# Substitutions in a minibinder against a betaproteobacterial transcriptional repressor

The target was a transcriptional repressor from Betaproteobacteria.

Target sequence: MTIALPDLTDRARELLRAREVRITQPRLRVLAELLGAAEALSHLEVQRRLEQAPAAEPIDRVTLYRVLEWLVDIDLAHRVSGPDRVFRYSARSGGHVLHGHFRCASCQRMFCLEEAPGMDRLIGAMLPAGFTGEQVELTVSGRCGHCAGAVSGADARGPA

Starting binder: NLTEEEKEEELEEFKRELKRRYRRDPDFTPEEAERLMRWFRRDQGRYRDDEDFWRRFWRWLLQ

Here is the predicted structure of the unmutated complex.
Amino acid sequence: MTIALPDLTDRARELLRAREVRITQPRLRVLAELLGAAEALSHLEVQRRLEQAPAAEPIDRVTLYRVLEWLVDIDLAHRVSGPDRVFRYSARSGGHVLHGHFRCASCQRMFCLEEAPGMDRLIGAMLPAGFTGEQVELTVSGRCGHCAGAVSGADARGPA
Amino acid sequence: NLTEEEKEEELEEFKRELKRRYRRDPDFTPEEAERLMRWFRRDQGRYRDDEDFWRRFWRWLLQ
């Protein structure tokens, strides 16, 4: 079954309204770009996406950094360190304790991981009695599907 | 991937952008400008505290 995703701008608006903060076009547009990305984005990558949007007013870099800092401060974005030591940003969906990334050792891309059903209960079961988990950060390092496929692309009839 | 020279050019451009914002926006404080510059420098992998840099930054910003 395919579930239609909500409009990313509408989702961003809902998240901002839940925080009871002033909603501005830069805040909406930056958060929407983070929500729509399958990877954690550097500020340059966010800037490029914003510049490519049709009929959109430009967002200057000072405003972009103010918005990114602010989204991290109110817990709507998470900052992660990339393999080149450049920080990258991913959206935090409201109501989730877990967020995770996969770092490919070959191509160095950082992919956003979706929470598997029941993961919060599994992590909760690992906690000592009376402990409450507020946030879980998970980073898996390995080879992404593209890099693993390239290494192991030999046909099944080949020698071992 | 930015070279160290390209990173330095981006940092100098961001300094100018912060000053332009400071001049045009009465609610944008020098403290906020420093906070954003700290974030930008950390995004470039510049983690070390450099008091000489910050004295020059403040002097330049308030000029």

All structures were computed, and every change in binding reflects a prediction of the mutant's interface rather than a measurement.

## Helix 1 and the target's D60–R66 stretch

The first mutant combined E17Q and R21H in the binder's first helix. Its predicted affinity stood above that of the starting design, and it became the running best. Q17 gave up a salt bridge with target R61, instead hydrogen-bonding to that residue's backbone and packing against target D60 and V62. R21 had placed a positive charge near target R66, whereas H21 hydrogen-bonded to target D60 and R66 as well as T63. Relief of that repulsion may have helped, though neither substitution was tested alone.

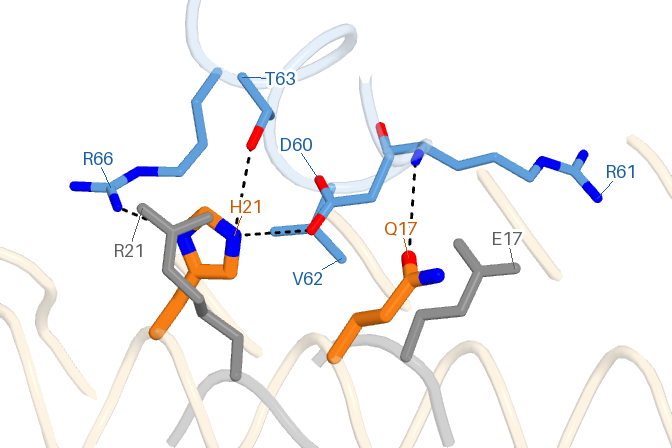
R21H and E17Q, with old side chains in gray, new ones in orange, and target D60, R61, V62, T63 and R66 in blue. Dashes in these pictures mark polar contacts in a single prediction; the text follows the consensus of the predictions, so the two can differ.

When Q17K was applied to the binder, predicted binding went down sharply. Glutamine had rested against target D60 and V62, but the lysine mutant could not be placed reliably on the target. A positive charge beside target R61 was a plausible, unconfirmed cause.

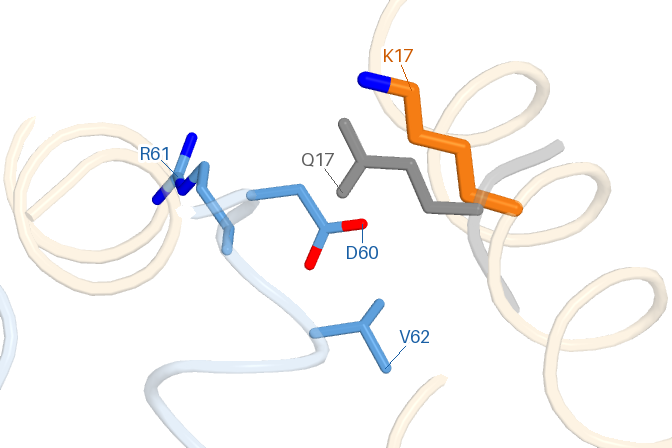
Q17K laid onto the earlier pose, beside target D60, R61 and V62.

H21Y, together with D43Y in helix 2, was a large predicted loss for binding. Binder H21 had hydrogen-bonded to target D60, T63 and R66, and binder D43 to target Y65. No trustworthy complex emerged, so crowding of these polar sites by the larger rings remained a guess.

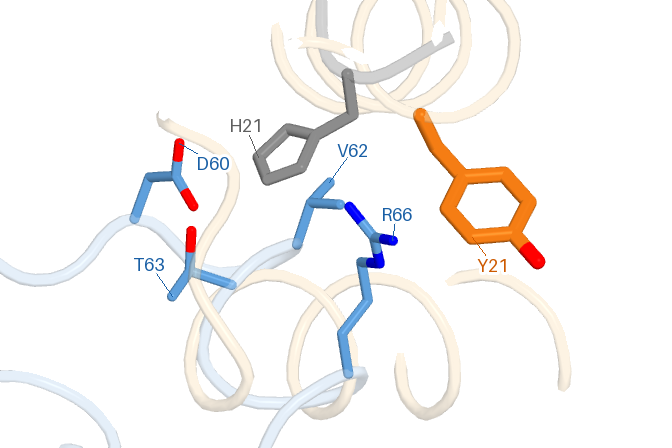
H21Y laid onto the earlier pose, beside target D60, V62, T63 and R66.

## Helix 2 and the surface around target Y65

With L36F in helix 2 and Y47F in the following loop, the running best was outperformed as a predicted binder, and both substitutions were carried forward. F36 lay against target Y65 and R66, as leucine had, perhaps offering them a broader, flatter surface. F47 settled against target R85, where Y47 had lacked a lasting contact, while binder R42 lost its hydrogen bond to the R85 backbone. The credit could not be divided between the substitutions.

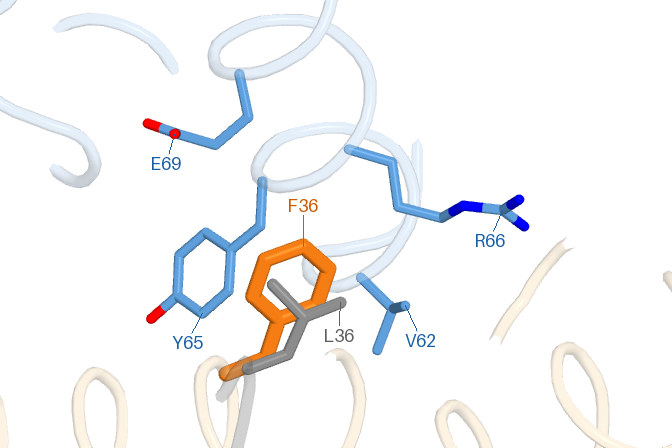
L36F with target V62, Y65, R66 and E69.

With F36M and F47Q at those same positions, the target was predicted to be held more weakly. M36 still reached target Y65 and R66, but Q47 let go of target R85, and binder R42 regained its backbone hydrogen bond. This suggested that at least one of the phenylalanine rings contributed useful packing.

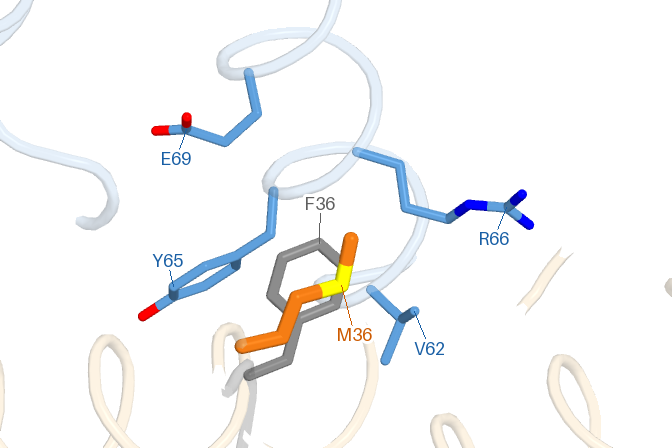
F36M with target V62, Y65, R66 and E69.

Predicted affinity after F14V, in helix 1, and F36Q stood far below that of the running best. F14 had covered target R61, V62 and Y65, whereas the short valine only grazed R61 and V62. Q36 kept contact with target Y65 but lost R66. Both substitutions thinned the packing over the same patch, and either could have driven the loss.

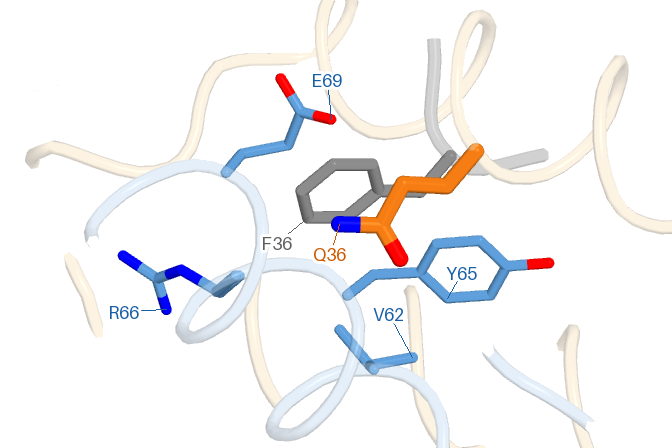
F36Q with target V62, Y65, R66 and E69.

When W39M was applied to helix 2, modelled binding went up, and this mutant became the running best. Methionine kept the tryptophan's contacts with target Y65, E69 and F87, dropping that with target H43. Binder R35 gained packing and a salt bridge with target E69, and binder Q17 added a hydrogen bond to the backbone of target V62. The slimmer, more flexible side chain may have let its neighbours seat better.

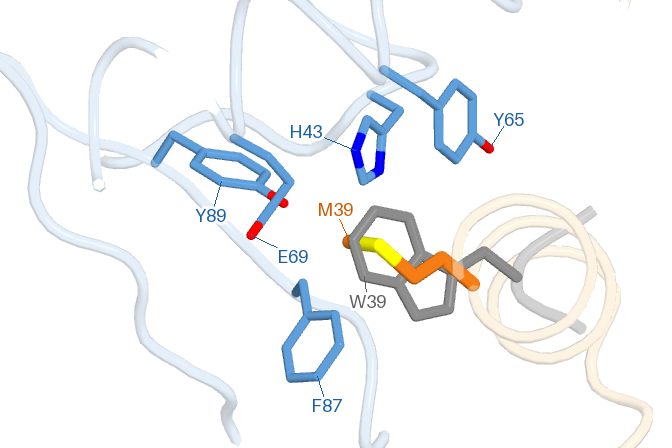
W39M with target H43, Y65, E69, F87 and Y89.

## Acidic side chains and outlying positions

E10M, in helix 1, was a large loss for computed binding. The glutamate's salt bridge with target R61 disappeared, and methionine found no stable partner. The binder shifted, losing the contacts of R35 with target E69 and the bond from Q17 to the backbone of target V62. The charge pair had probably helped fix the binder's orientation.

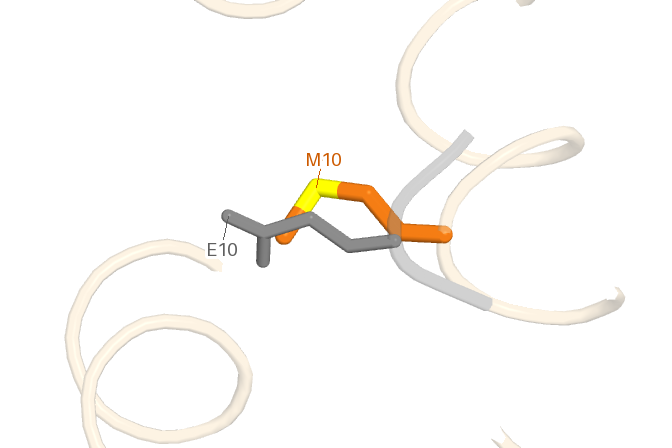
E10M, with the old binder laid onto the new pose and no target residue near enough to draw.

Against the loop substitution D25Q, the running best remained by far the better predicted binder. A salt bridge with target R66 became a hydrogen bond from a neutral side chain. Binder H21 lost its bond to R66, and binder F36 and M39 came away from target E69 and F87, respectively. New salt bridges, from binder R20 to target D60 and binder D27 to target R66, did not compensate, suggesting that the placement of the negative charge mattered.

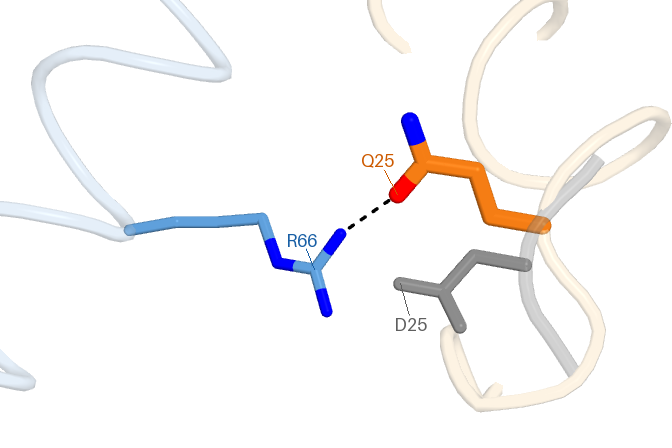
D25Q with target R66.

With N1G at the binder's amino terminus and D52E in helix 3, the target was predicted to be held about equally tightly, and the pair was not kept. Neither position engaged the target consistently, before or after. Binder R35 lost its packing against target E69 at no evident cost.

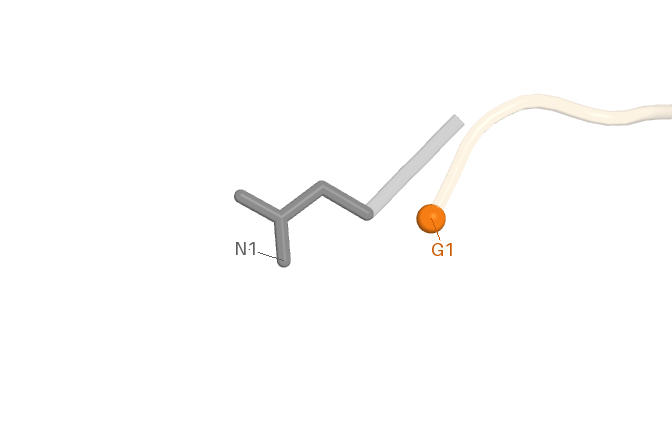
N1G, with no target residue near enough to draw.

## The surface around target V62

Predicted affinity after Q17S stood roughly level with that of the running best, so glutamine stayed. Serine kept the packing and backbone hydrogen bond at target V62 and bonded to target D60 instead of the R61 backbone. Binder E13 and R20 gained salt bridges with target R61 and D60, respectively, while binder F40 left R61. A small polar residue seemed sufficient here.

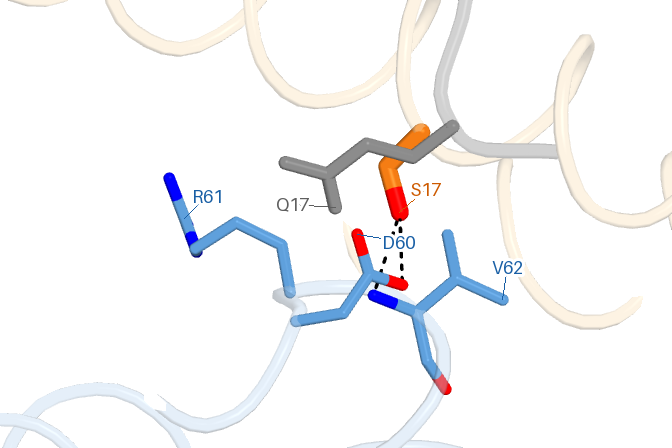
Q17S with target D60, R61 and V62.

When H21Y was applied alone, predicted binding fell steeply. Tyrosine lay against target V62, T63 and R66 and kept the hydrogen bond to T63, but lost those to D60 and R66. Histidine's compact ring can both donate and accept hydrogen bonds, and extra packing apparently could not replace that arrangement.

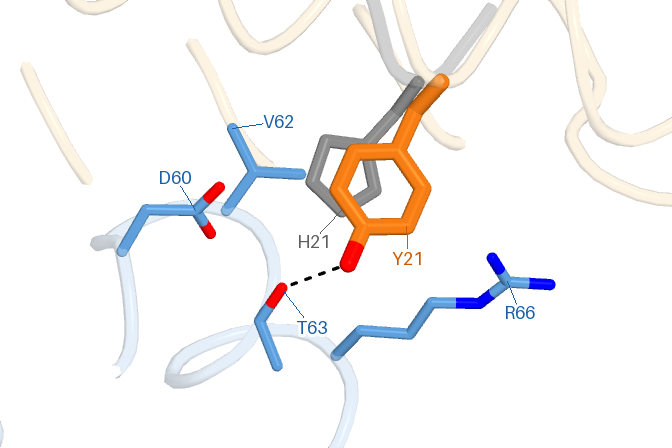
H21Y with target D60, V62, T63 and R66.

Q17F was a large predicted loss for binding. Glutamine had hydrogen-bonded to the backbone of target R61 and V62, which a phenylalanine side chain cannot do. The mutant's position on the target was uncertain, so the cost of a bulky nonpolar ring here could only be inferred.

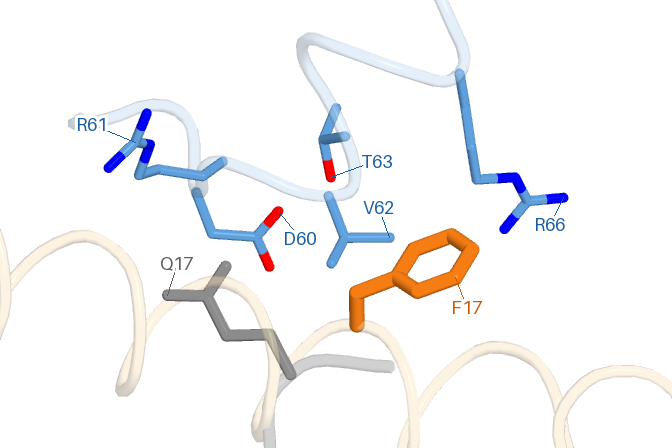
Q17F laid onto the earlier pose, beside target D60, R61, V62, T63 and R66.

## The loops and the far end of helix 2

Compared with a mutant carrying F28W and D43V, the running best was predicted to be much the better binder. Loop residue F28 had leaned on target R66, and binder D43 had hydrogen-bonded to target H43 and Y65. Valine cannot make those bonds and tryptophan needs more room, but there was no dependable complex to distinguish these explanations.

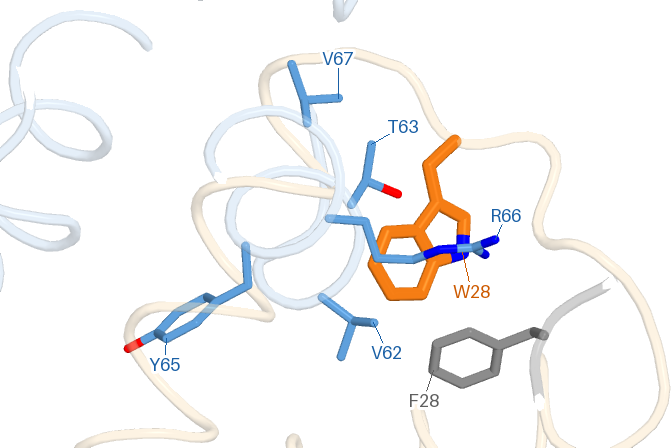
F28W laid onto the earlier pose, beside target V62, T63, Y65, R66 and V67.

With T3S near the amino terminus and Q44L in helix 2, the target was expected to be held about as tightly as before, and neither was adopted. The old and new side chains alike made no persistent contact with the target, consistent with the flat result.

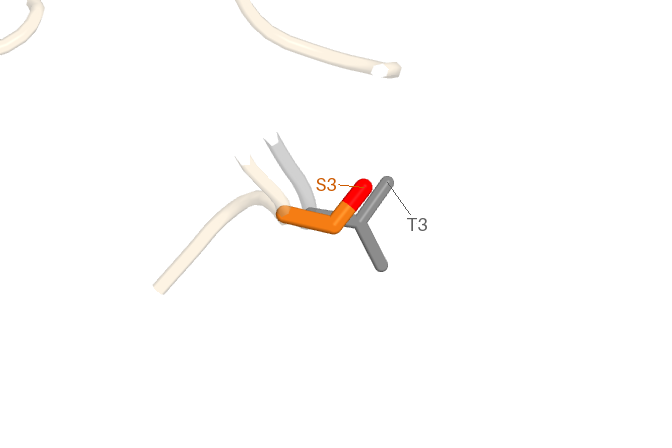
T3S, with no target residue near enough to draw.

Computed affinity after D25Y and D43K stood far below that of the running best. The substitutions removed the carboxylates that had engaged target R66 and target H43 and Y65, respectively, and no reliable binding mode was found. Since D25Q alone had been costly, the loss could not be pinned on the charge reversal at binder position 43.

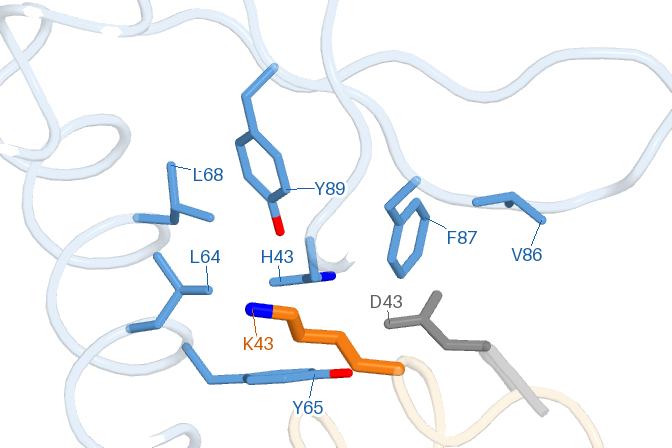
D43K laid onto the earlier pose, among target residues including H43, Y65, F87 and Y89.

When F14L and D43S were applied, predicted binding dropped markedly. Leucine only brushed target R61 and V62 and missed Y65, while serine kept neither of the aspartate's bonds to target H43 and Y65. Binder R35 also parted from target E69. Both substitutions withdrew a contact from target Y65, so either or both may have been responsible.

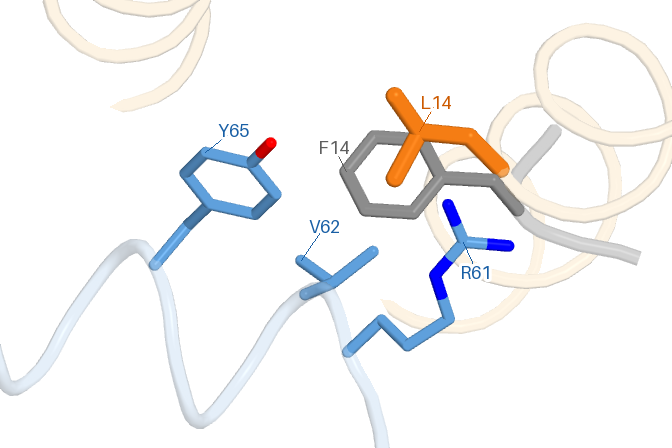
F14L with target R61, V62 and Y65.

R42A, in helix 2, was about neutral for predicted binding and was not carried forward. Arginine had packed against target R85 and F87 and bonded to the R85 backbone, but had also put like charges close together. Alanine made only glancing contact with target R85 and V86, and binder M39 now reached target H43. Lost contacts and relieved repulsion may have cancelled.

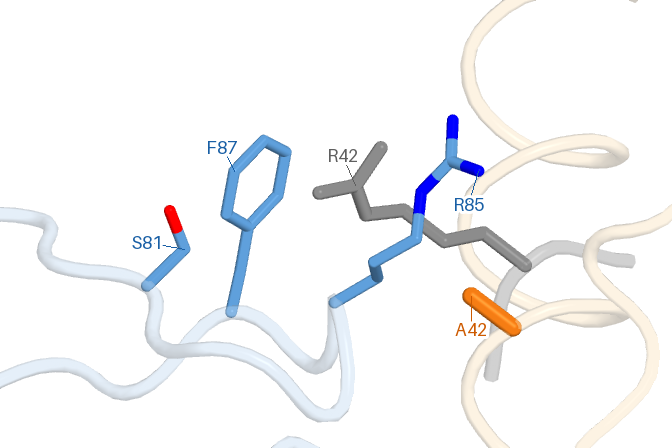
R42A with target S81, R85 and F87.

Against F14M with R42W, the running best remained the far better predicted binder. W42 preserved the arginine's packing and backbone hydrogen bond, but M14 touched only target R61, losing V62 and Y65. Binder Q17 also lost packing against target D60 and V62, as did binder R35 against target E69. Because position 42 had tolerated alanine, F14M was the likelier cause, though it was not isolated.

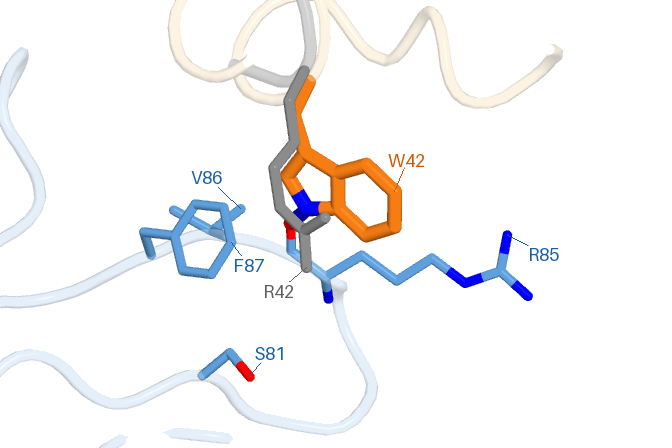
R42W with target S81, R85, V86 and F87.

## The whole interface

The best design overall carried E17Q, R21H, L36F, W39M and Y47F. It was predicted to bind far better than the start, and its interface was modelled with confidence.

Final binder: NLTEEEKEEELEEFKRQLKRHYRRDPDFTPEEAERFMRMFRRDQGRFRDDEDFWRRFWRWLLQ

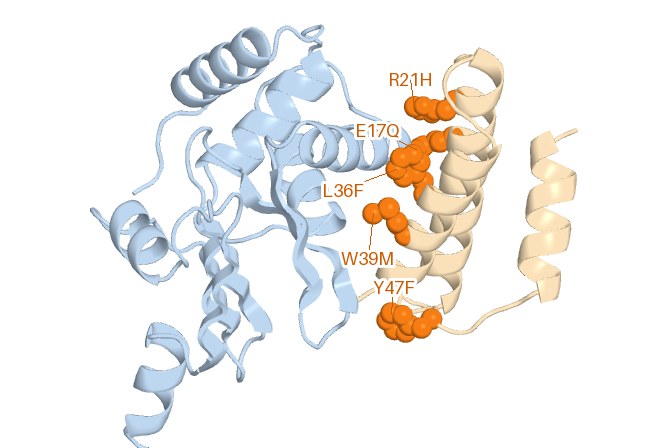
The final complex, with the target in pale blue, the binder in pale orange, and side chains that differ from the start as orange spheres.

The predictions favored a nonpolar centre over target V62 and Y65, built from binder F14, L18, F36, M39 and F40, with F47 against target R85. Phenylalanine was preferred at 14, 36 and 47, although all that evidence came from paired substitutions. At 39, flexible methionine did better than tryptophan in a direct comparison.

Around that centre, the predictions favored acidic residues at binder positions 10 and 25, facing target R61 and R66, and histidine at 21, linking target D60, T63 and R66. Binder position 17 suited a neutral polar residue, glutamine or serine, able to bond to the target's backbone. Aspartate at binder position 43 also appeared worth keeping, though it was never changed alone. Binder positions 1, 3, 42, 44 and 52 each tolerated a substitution. The changes to avoid for predicted binding were removing the charge at 10 or 25, placing lysine or phenylalanine at 17, putting tyrosine at 21 and, probably, giving up the aromatic ring at 14.